The target was a translation initiation factor from an Elusimicrobiota bacterium.

Target sequence: MRDKRAGLVAGAPKKRTQTEPVRVSFRRGGKGSGLTLVEKLPMHPAGKEELLKKFKKRLGVGGTVKLGVLELQGDHRAFVKTELEASGYKVKTIG

Starting nanobody (both chains numbered sequentially): QVQLQESGGGLVQAGGSLRLSCAASGNIRILILMGWYRQAPGKEREFVAAISSGGNTYYADSVKGRFTISRDNAKNTVYLQMNSLKPEDTAVYYCASEPGNYWGQGTQVTVSS

Predicted complex (target, then binder):
């Protein structure tokens, strides 16, 4: 299926854009490694890429957007929560 | 808190041009992406164009080559230059910004045949 607009189908409500909190979690890897994951971020794909670029620069780490989820190397849940709350999103930290 | 105010909508004949403006105020330093969506009667809201704080631009396929988005950083204002307008461009155009998902009230664009 070629529907690249699936995440935008419902459109954004005028005052409320979140049906649930942005989910910020940490997935452990081996030997103390891991990824900070940011899920349910209600942003256009281009906005997610630009936000990731900002976070990567601020933290000095690698990362990618995968299936609409931001992935950042290391445990940065506190930083991400603070930044997203300052932006006006409700955020739930997991894990 | 970010407030967005659109202007520049109106009635124009097919083939004509309009320029929409969206002025941002409030906590504008958090803005990463500003842009435009549109909604025609009976249709779902669709993405039109966006510009990032770094100057990268993004366009829906249906408007590429006809619409140009730009930004005046000194005025915290984003512009959508709409050329070669078609009746199918008729819609309410909404300015939007991310993160935080702030929206303007919309400005009507009507393109007559």

All structures and changes in binding were computed by a predictive model, and none was measured in the laboratory.

Y58K, in CDR2, was predicted to render the binder far less potent at binding the target. The tyrosine had rested against target A46 and hydrogen-bonded to target E50. Lysine could in principle pair with that glutamate, but the model could not place the variant reliably, suggesting that charge was no substitute for the ring and its hydroxyl. The starting sequence remained the working design.

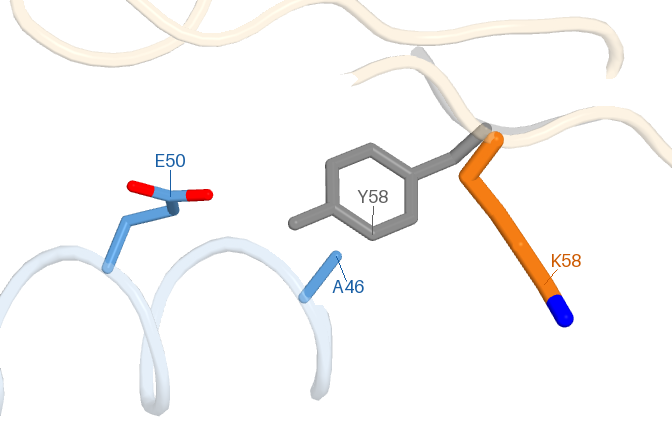
Y58K on the earlier design's pose, with the old side chain in gray, the new one in orange and target A46 and E50 in blue. Here and below, any dashes link polar atoms that lie close in one sampled model; a bond that most other predictions lack is treated as absent in the text.

The N101G substitution in CDR3 enhanced predicted affinity. Asparagine had packed against and hydrogen-bonded to target P42 and Y89, whereas glycine, in a shifted pose, formed a backbone-to-backbone hydrogen bond with target R16. Binder Y102 came to lie against target K15, and binder E98 exchanged its contacts with target H44 for a hydrogen bond to Y89. Removing the side chain probably let CDR3 approach the target loop carrying K15 and R16. The mutation was carried forward.

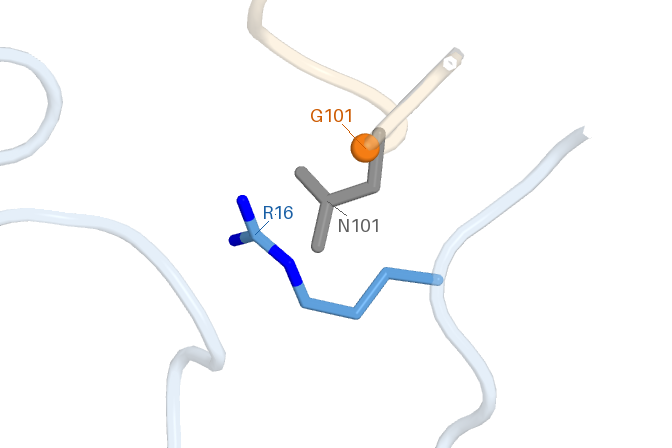
N101G beside target R16, with the old binder superposed on the new pose.

Following Y102K, also in CDR3, the modelled complex showed severely impaired binding, and the mutation was discarded. Tyrosine had packed against target K15, while the lysine variant had no dependable pose. A plausible reason was that an aromatic surface had given way to a positive charge beside the target's basic K14, K15 and R16.

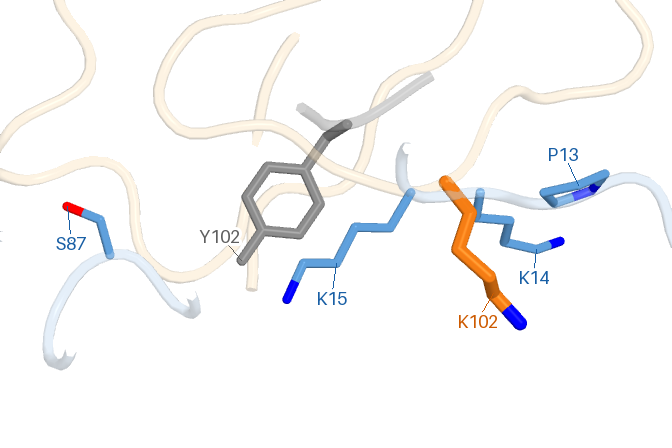
Y102K on the earlier design's pose, with target P13, K14, K15 and S87.

For I32K in CDR1, the model reported much poorer binding, so isoleucine was retained. It had packed against E50 and L51 on a target helix. Lysine only grazed target E50 and K54, the pose moved, and binder N56 lost its hydrogen bond to E50. Despite the nearby glutamate, this site appeared to call for nonpolar packing.

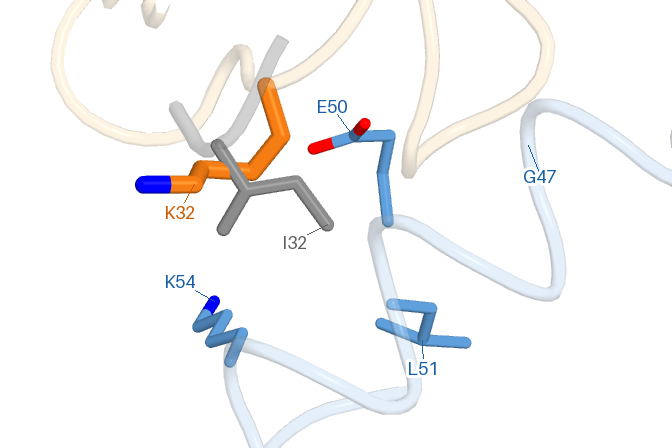
I32K with target G47, E50, L51 and K54.

All told, the I30R variant was predicted to bind more strongly, and it became the working design. This CDR1 isoleucine had made only marginal contact with target S87. In a shifted pose, arginine packed against target A86 and formed a salt bridge with target E83. Its reach and charge seemingly outweighed an unfavorable approach to the positive target K54.

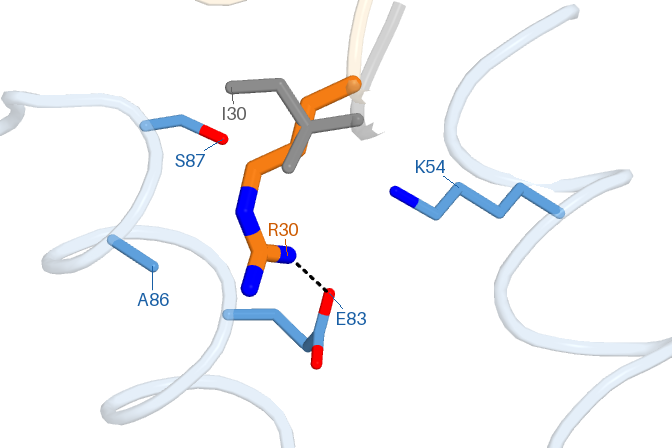
I30R with target K54, E83, A86 and S87.

G100D, compared with the working design, was predicted to enhance affinity and was adopted. The backbone of this CDR3 glycine had hydrogen-bonded to target Y89. Aspartate instead made a backbone hydrogen bond to target K15, and packed against and hydrogen-bonded to target S87. Binder R30 moved clear of target K54 and gained hydrogen bonds to A86 and S87, while binder P99 gained a backbone bond to target R16. Although binder E98 and P99 gave up some contact with Y89, an acidic residue appeared to suit this position between a serine hydroxyl and a basic loop.

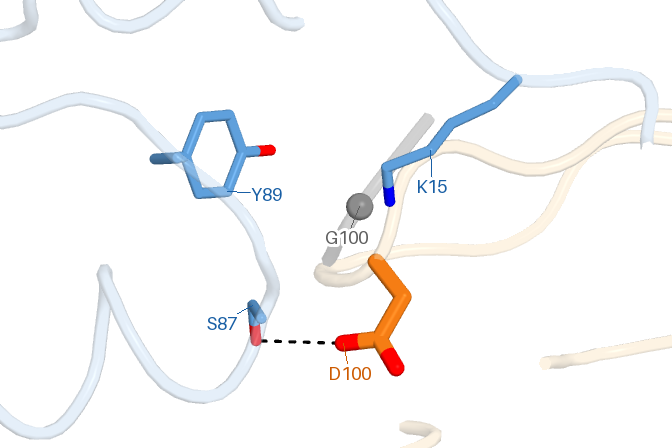
G100D with target K15, S87 and Y89.

L33F in CDR1 rendered the binder far less potent in the model and was rejected. Leucine had rested on target A46, and phenylalanine reached G47 as well. However, the pose shifted, breaking the hydrogen bonds from binder R30 to target A86 and from binder P99 to target R16. The ring may have been too bulky to sit against this helix without displacing the binder.

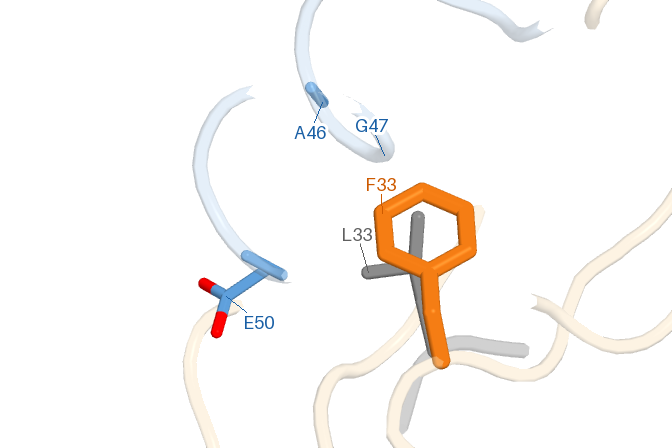
L33F with target A46, G47 and E50.

The P99A substitution in CDR3 sharply reduced predicted affinity and was not kept. Proline had packed against target S87, with backbone hydrogen bonds to target R16 and Y89. Alanine lay against target M43 in an altered pose, and neighboring binder D100 lost its hydrogen bonds to target K15 and S87. Proline's constrained backbone probably held the loop in a shape that supported these contacts.

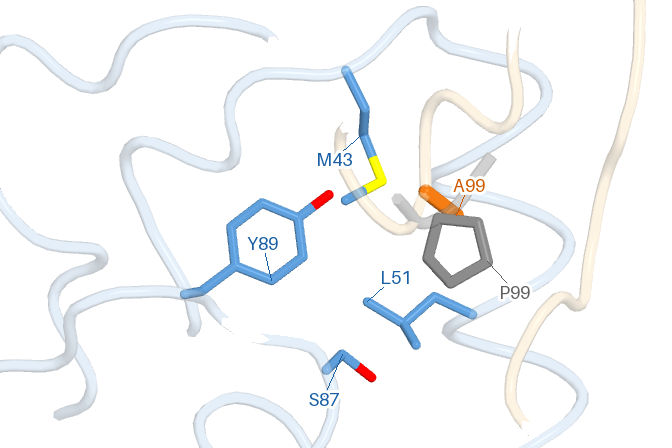
P99A with target M43, L51, S87 and Y89.

After N56T in CDR2, the complex showed essentially unchanged binding in the prediction, and the working design kept asparagine. Threonine gave up the hydrogen bond to target E50 and merely brushed E50 and K53, while binder E98 lost its packing against target M43. Neither interaction seemed indispensable here.

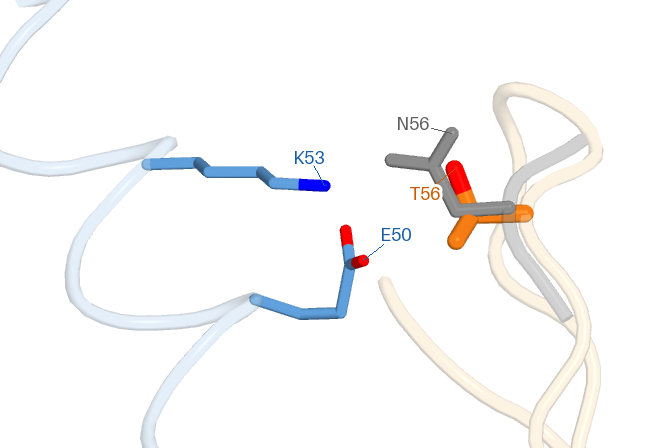
N56T with target E50 and K53.

The computed outcome for E98W in CDR3 was greatly impaired binding, and glutamate stayed. It had formed a salt bridge with target R16 and packed against target M43. No trustworthy pose emerged with tryptophan, so the loss of charge could not be separated from the gain in bulk as a cause.

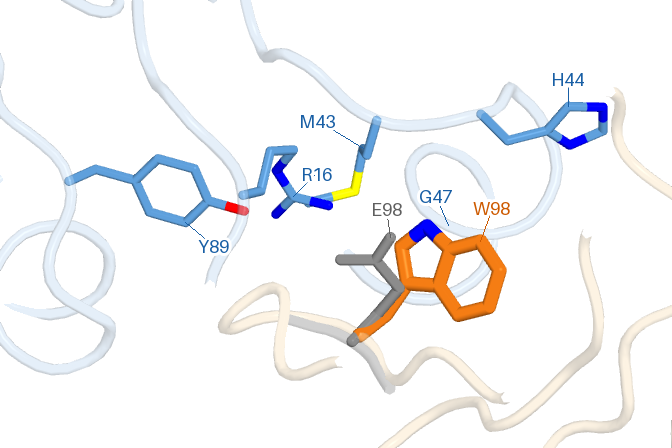
E98W on the earlier design's pose, with target R16, M43, H44, G47 and Y89.

Overall, the S52K variant was expected to bind far more weakly and was set aside. The small CDR2 serine had packed against target E50. Lysine formed a salt bridge with that residue but also approached the like-charged target K53. The pose shifted, and binder R30 lost its hold on target A86 and S87. The new ion pair apparently could not repay the cost of accommodating a long, charged side chain.

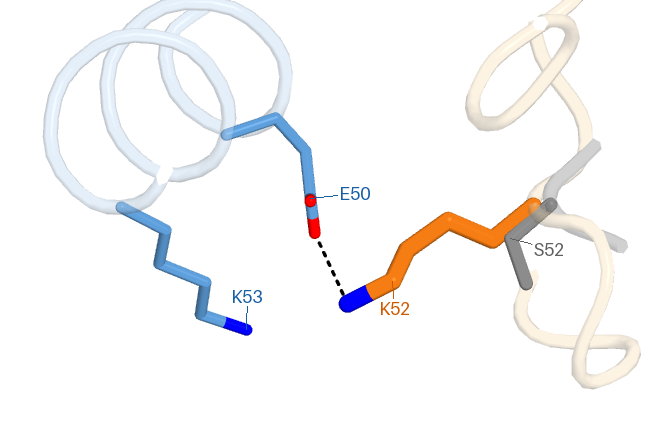
S52K beside target E50 and K53, with the old binder superposed on the new pose.

S52D, relative to the working design, was predicted to reduce affinity severely and was also dropped. The model found no convincing pose once the serine against target E50 became aspartate. Repulsion between carboxylates was a likely contributor, but the failure of both charges suggested a need for a small, neutral residue.

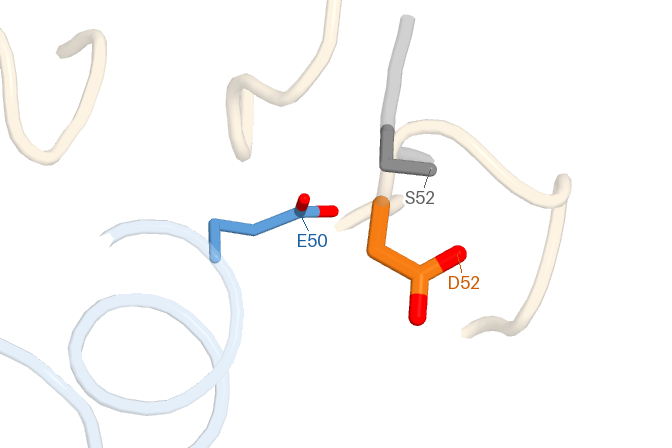
S52D with target E50.

G101T in CDR3 left the binder much less potent in the prediction, so glycine was kept. Its backbone hydrogen bond with target R16 gave way to glancing contacts with target K14, K15, R16, P42 and Y89, and binder P99 also lost its bond to R16. Since glycine outperformed both asparagine and threonine, close approach here probably depended on its small size or unusual backbone freedom.

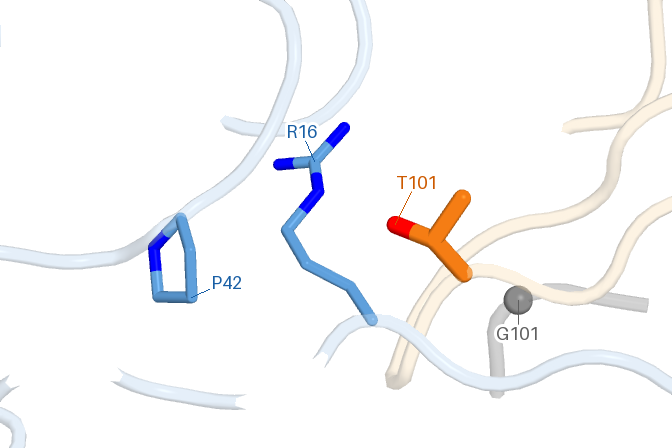
G101T with target R16 and P42.

The P99Q substitution greatly lowered computed affinity and was discarded. Glutamine only skimmed target G47, E50, S87 and Y89, without proline's backbone hydrogen bonds. The disturbance spread from CDR3 to CDR1, where R30 lost contact with target A86 and I32 with target L51. As with alanine, the result pointed to a role for the proline ring in shaping the loop.

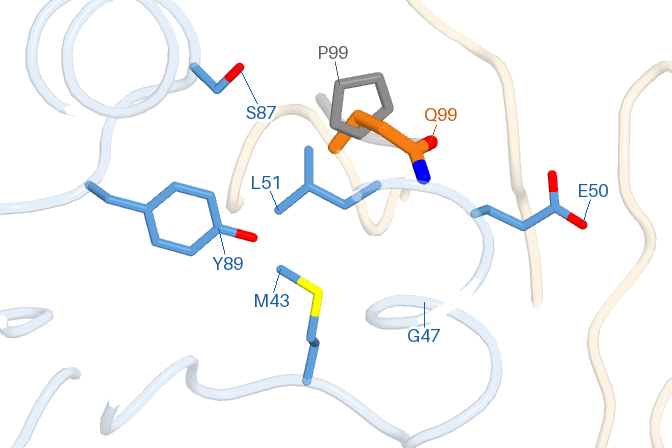
P99Q with target M43, G47, E50, L51, S87 and Y89.

Following I32M in CDR1, the complex showed far weaker predicted binding, and isoleucine again stayed. Methionine still packed against target L51 but exchanged E50 for M43. Binder S52 gained a hydrogen bond to target E50, whereas binder R30, P99 and D100 lost bonds to target S87, R16 and K15, respectively. Together with the lysine variant, this suggested that isoleucine's compact, branched shape mattered as well as its hydrophobicity.

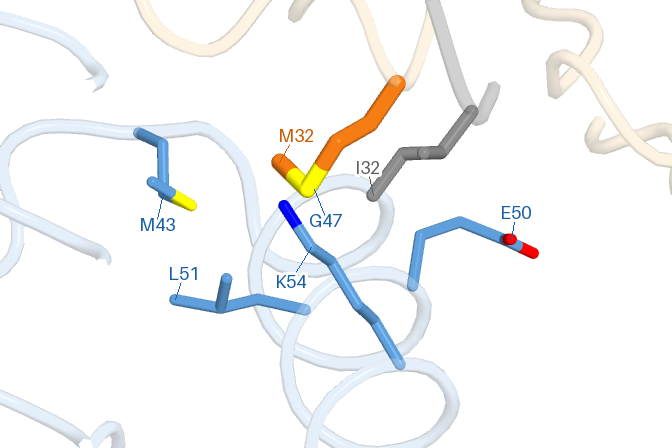
I32M with target M43, G47, E50, L51 and K54.

For D100E in CDR3, the model returned largely unaltered binding, and aspartate was retained. Glutamate preserved the backbone hydrogen bond to target K15 and the packing against target S87, but not the hydrogen bond to S87. Binder R30 also lost its hydrogen bonds to target A86 and S87 and drew near K54. Either acid therefore seemed acceptable, and the loss of those R30 bonds was unlikely by itself to explain the large declines in other variants.

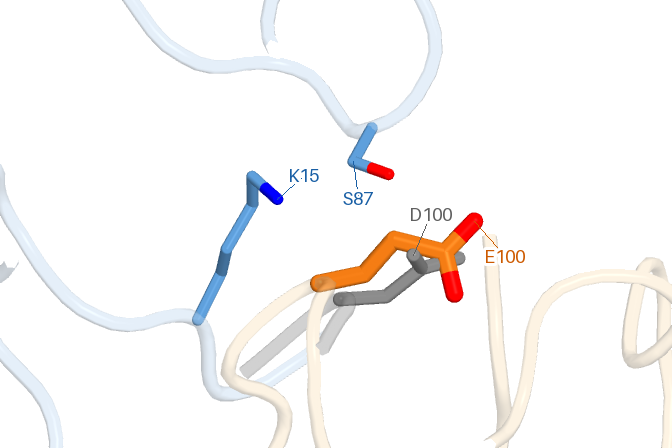
D100E with target K15 and S87.

On balance, the R30G variant bound more weakly in the model and was not adopted. The CDR1 arginine had packed against target A86 and hydrogen-bonded to its backbone and to S87, whereas glycine made no persistent contact. Binder D100 also disengaged from S87, and binder P99 lost its bond to target R16, so arginine may have helped to seat CDR3.

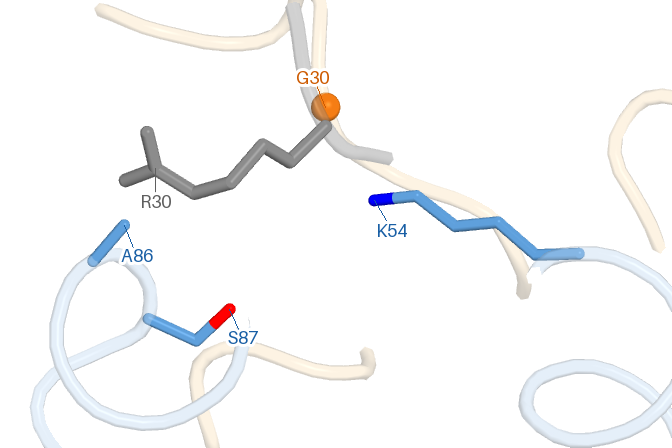
R30G with target K54, A86 and S87.

L33M in CDR1, set against the working design, was predicted to reduce affinity greatly, and leucine was kept. Like phenylalanine, methionine extended the packing from target A46 to G47, while binder R30 lost its hydrogen bonds to target A86 and S87 and binder P99 its bond to target R16. The contacts did not fully explain so large a decline, although both replacements suggested a fit specific to leucine's shape.

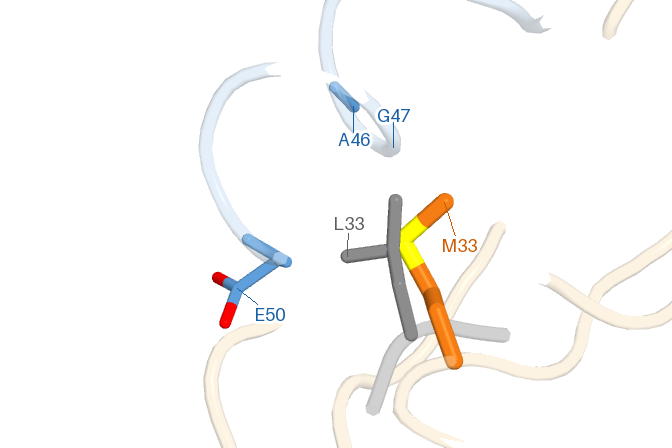
L33M with target A46, G47 and E50.

The best design overall combined I30R, G100D and N101G. It had a confidently modelled interface and was predicted to bind far better than the starting nanobody.

Final sequence: QVQLQESGGGLVQAGGSLRLSCAASGNIRRLILMGWYRQAPGKEREFVAAISSGGNTYYADSVKGRFTISRDNAKNTVYLQMNSLKPEDTAVYYCASEPDGYWGQGTQVTVSS

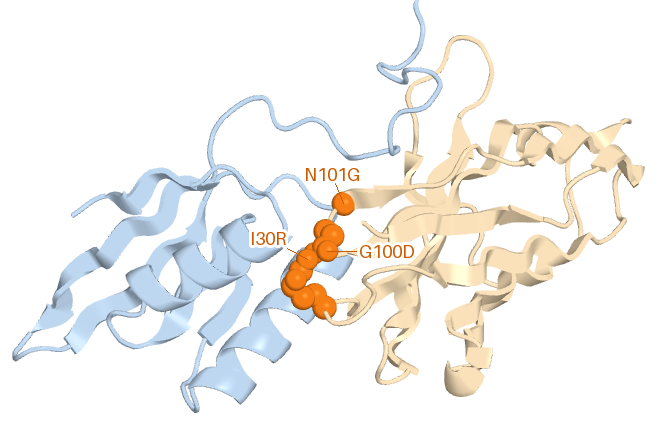
The whole final complex, with the target in pale blue, the binder in pale orange and the side chains that differ from the start as orange spheres.

Taken together, the predictions favored a binder that engaged the target's K14 to R16 loop largely through backbone hydrogen bonds. In CDR3 this meant glutamate at 98 to pair with target R16, proline at 99, either acidic residue at 100, glycine at 101 and tyrosine at 102 against target P13 and K15. Along the target helix bearing A46, E50 and L51, they favored the binder's branched, nonpolar I32 and L33, small, neutral S52 and aromatic Y58, while position 56 tolerated threonine. Near target A86 and S87, arginine at binder position 30 was preferred to isoleucine or glycine. The binder's framework residues F47 and W103 also contacted the target but were not varied. The changes to avoid, according to the model, were lysine at 32, 58 or 102, either charge at 52, longer or bulkier side chains at 32, 33 and 98, and replacement of the proline or glycine in CDR3.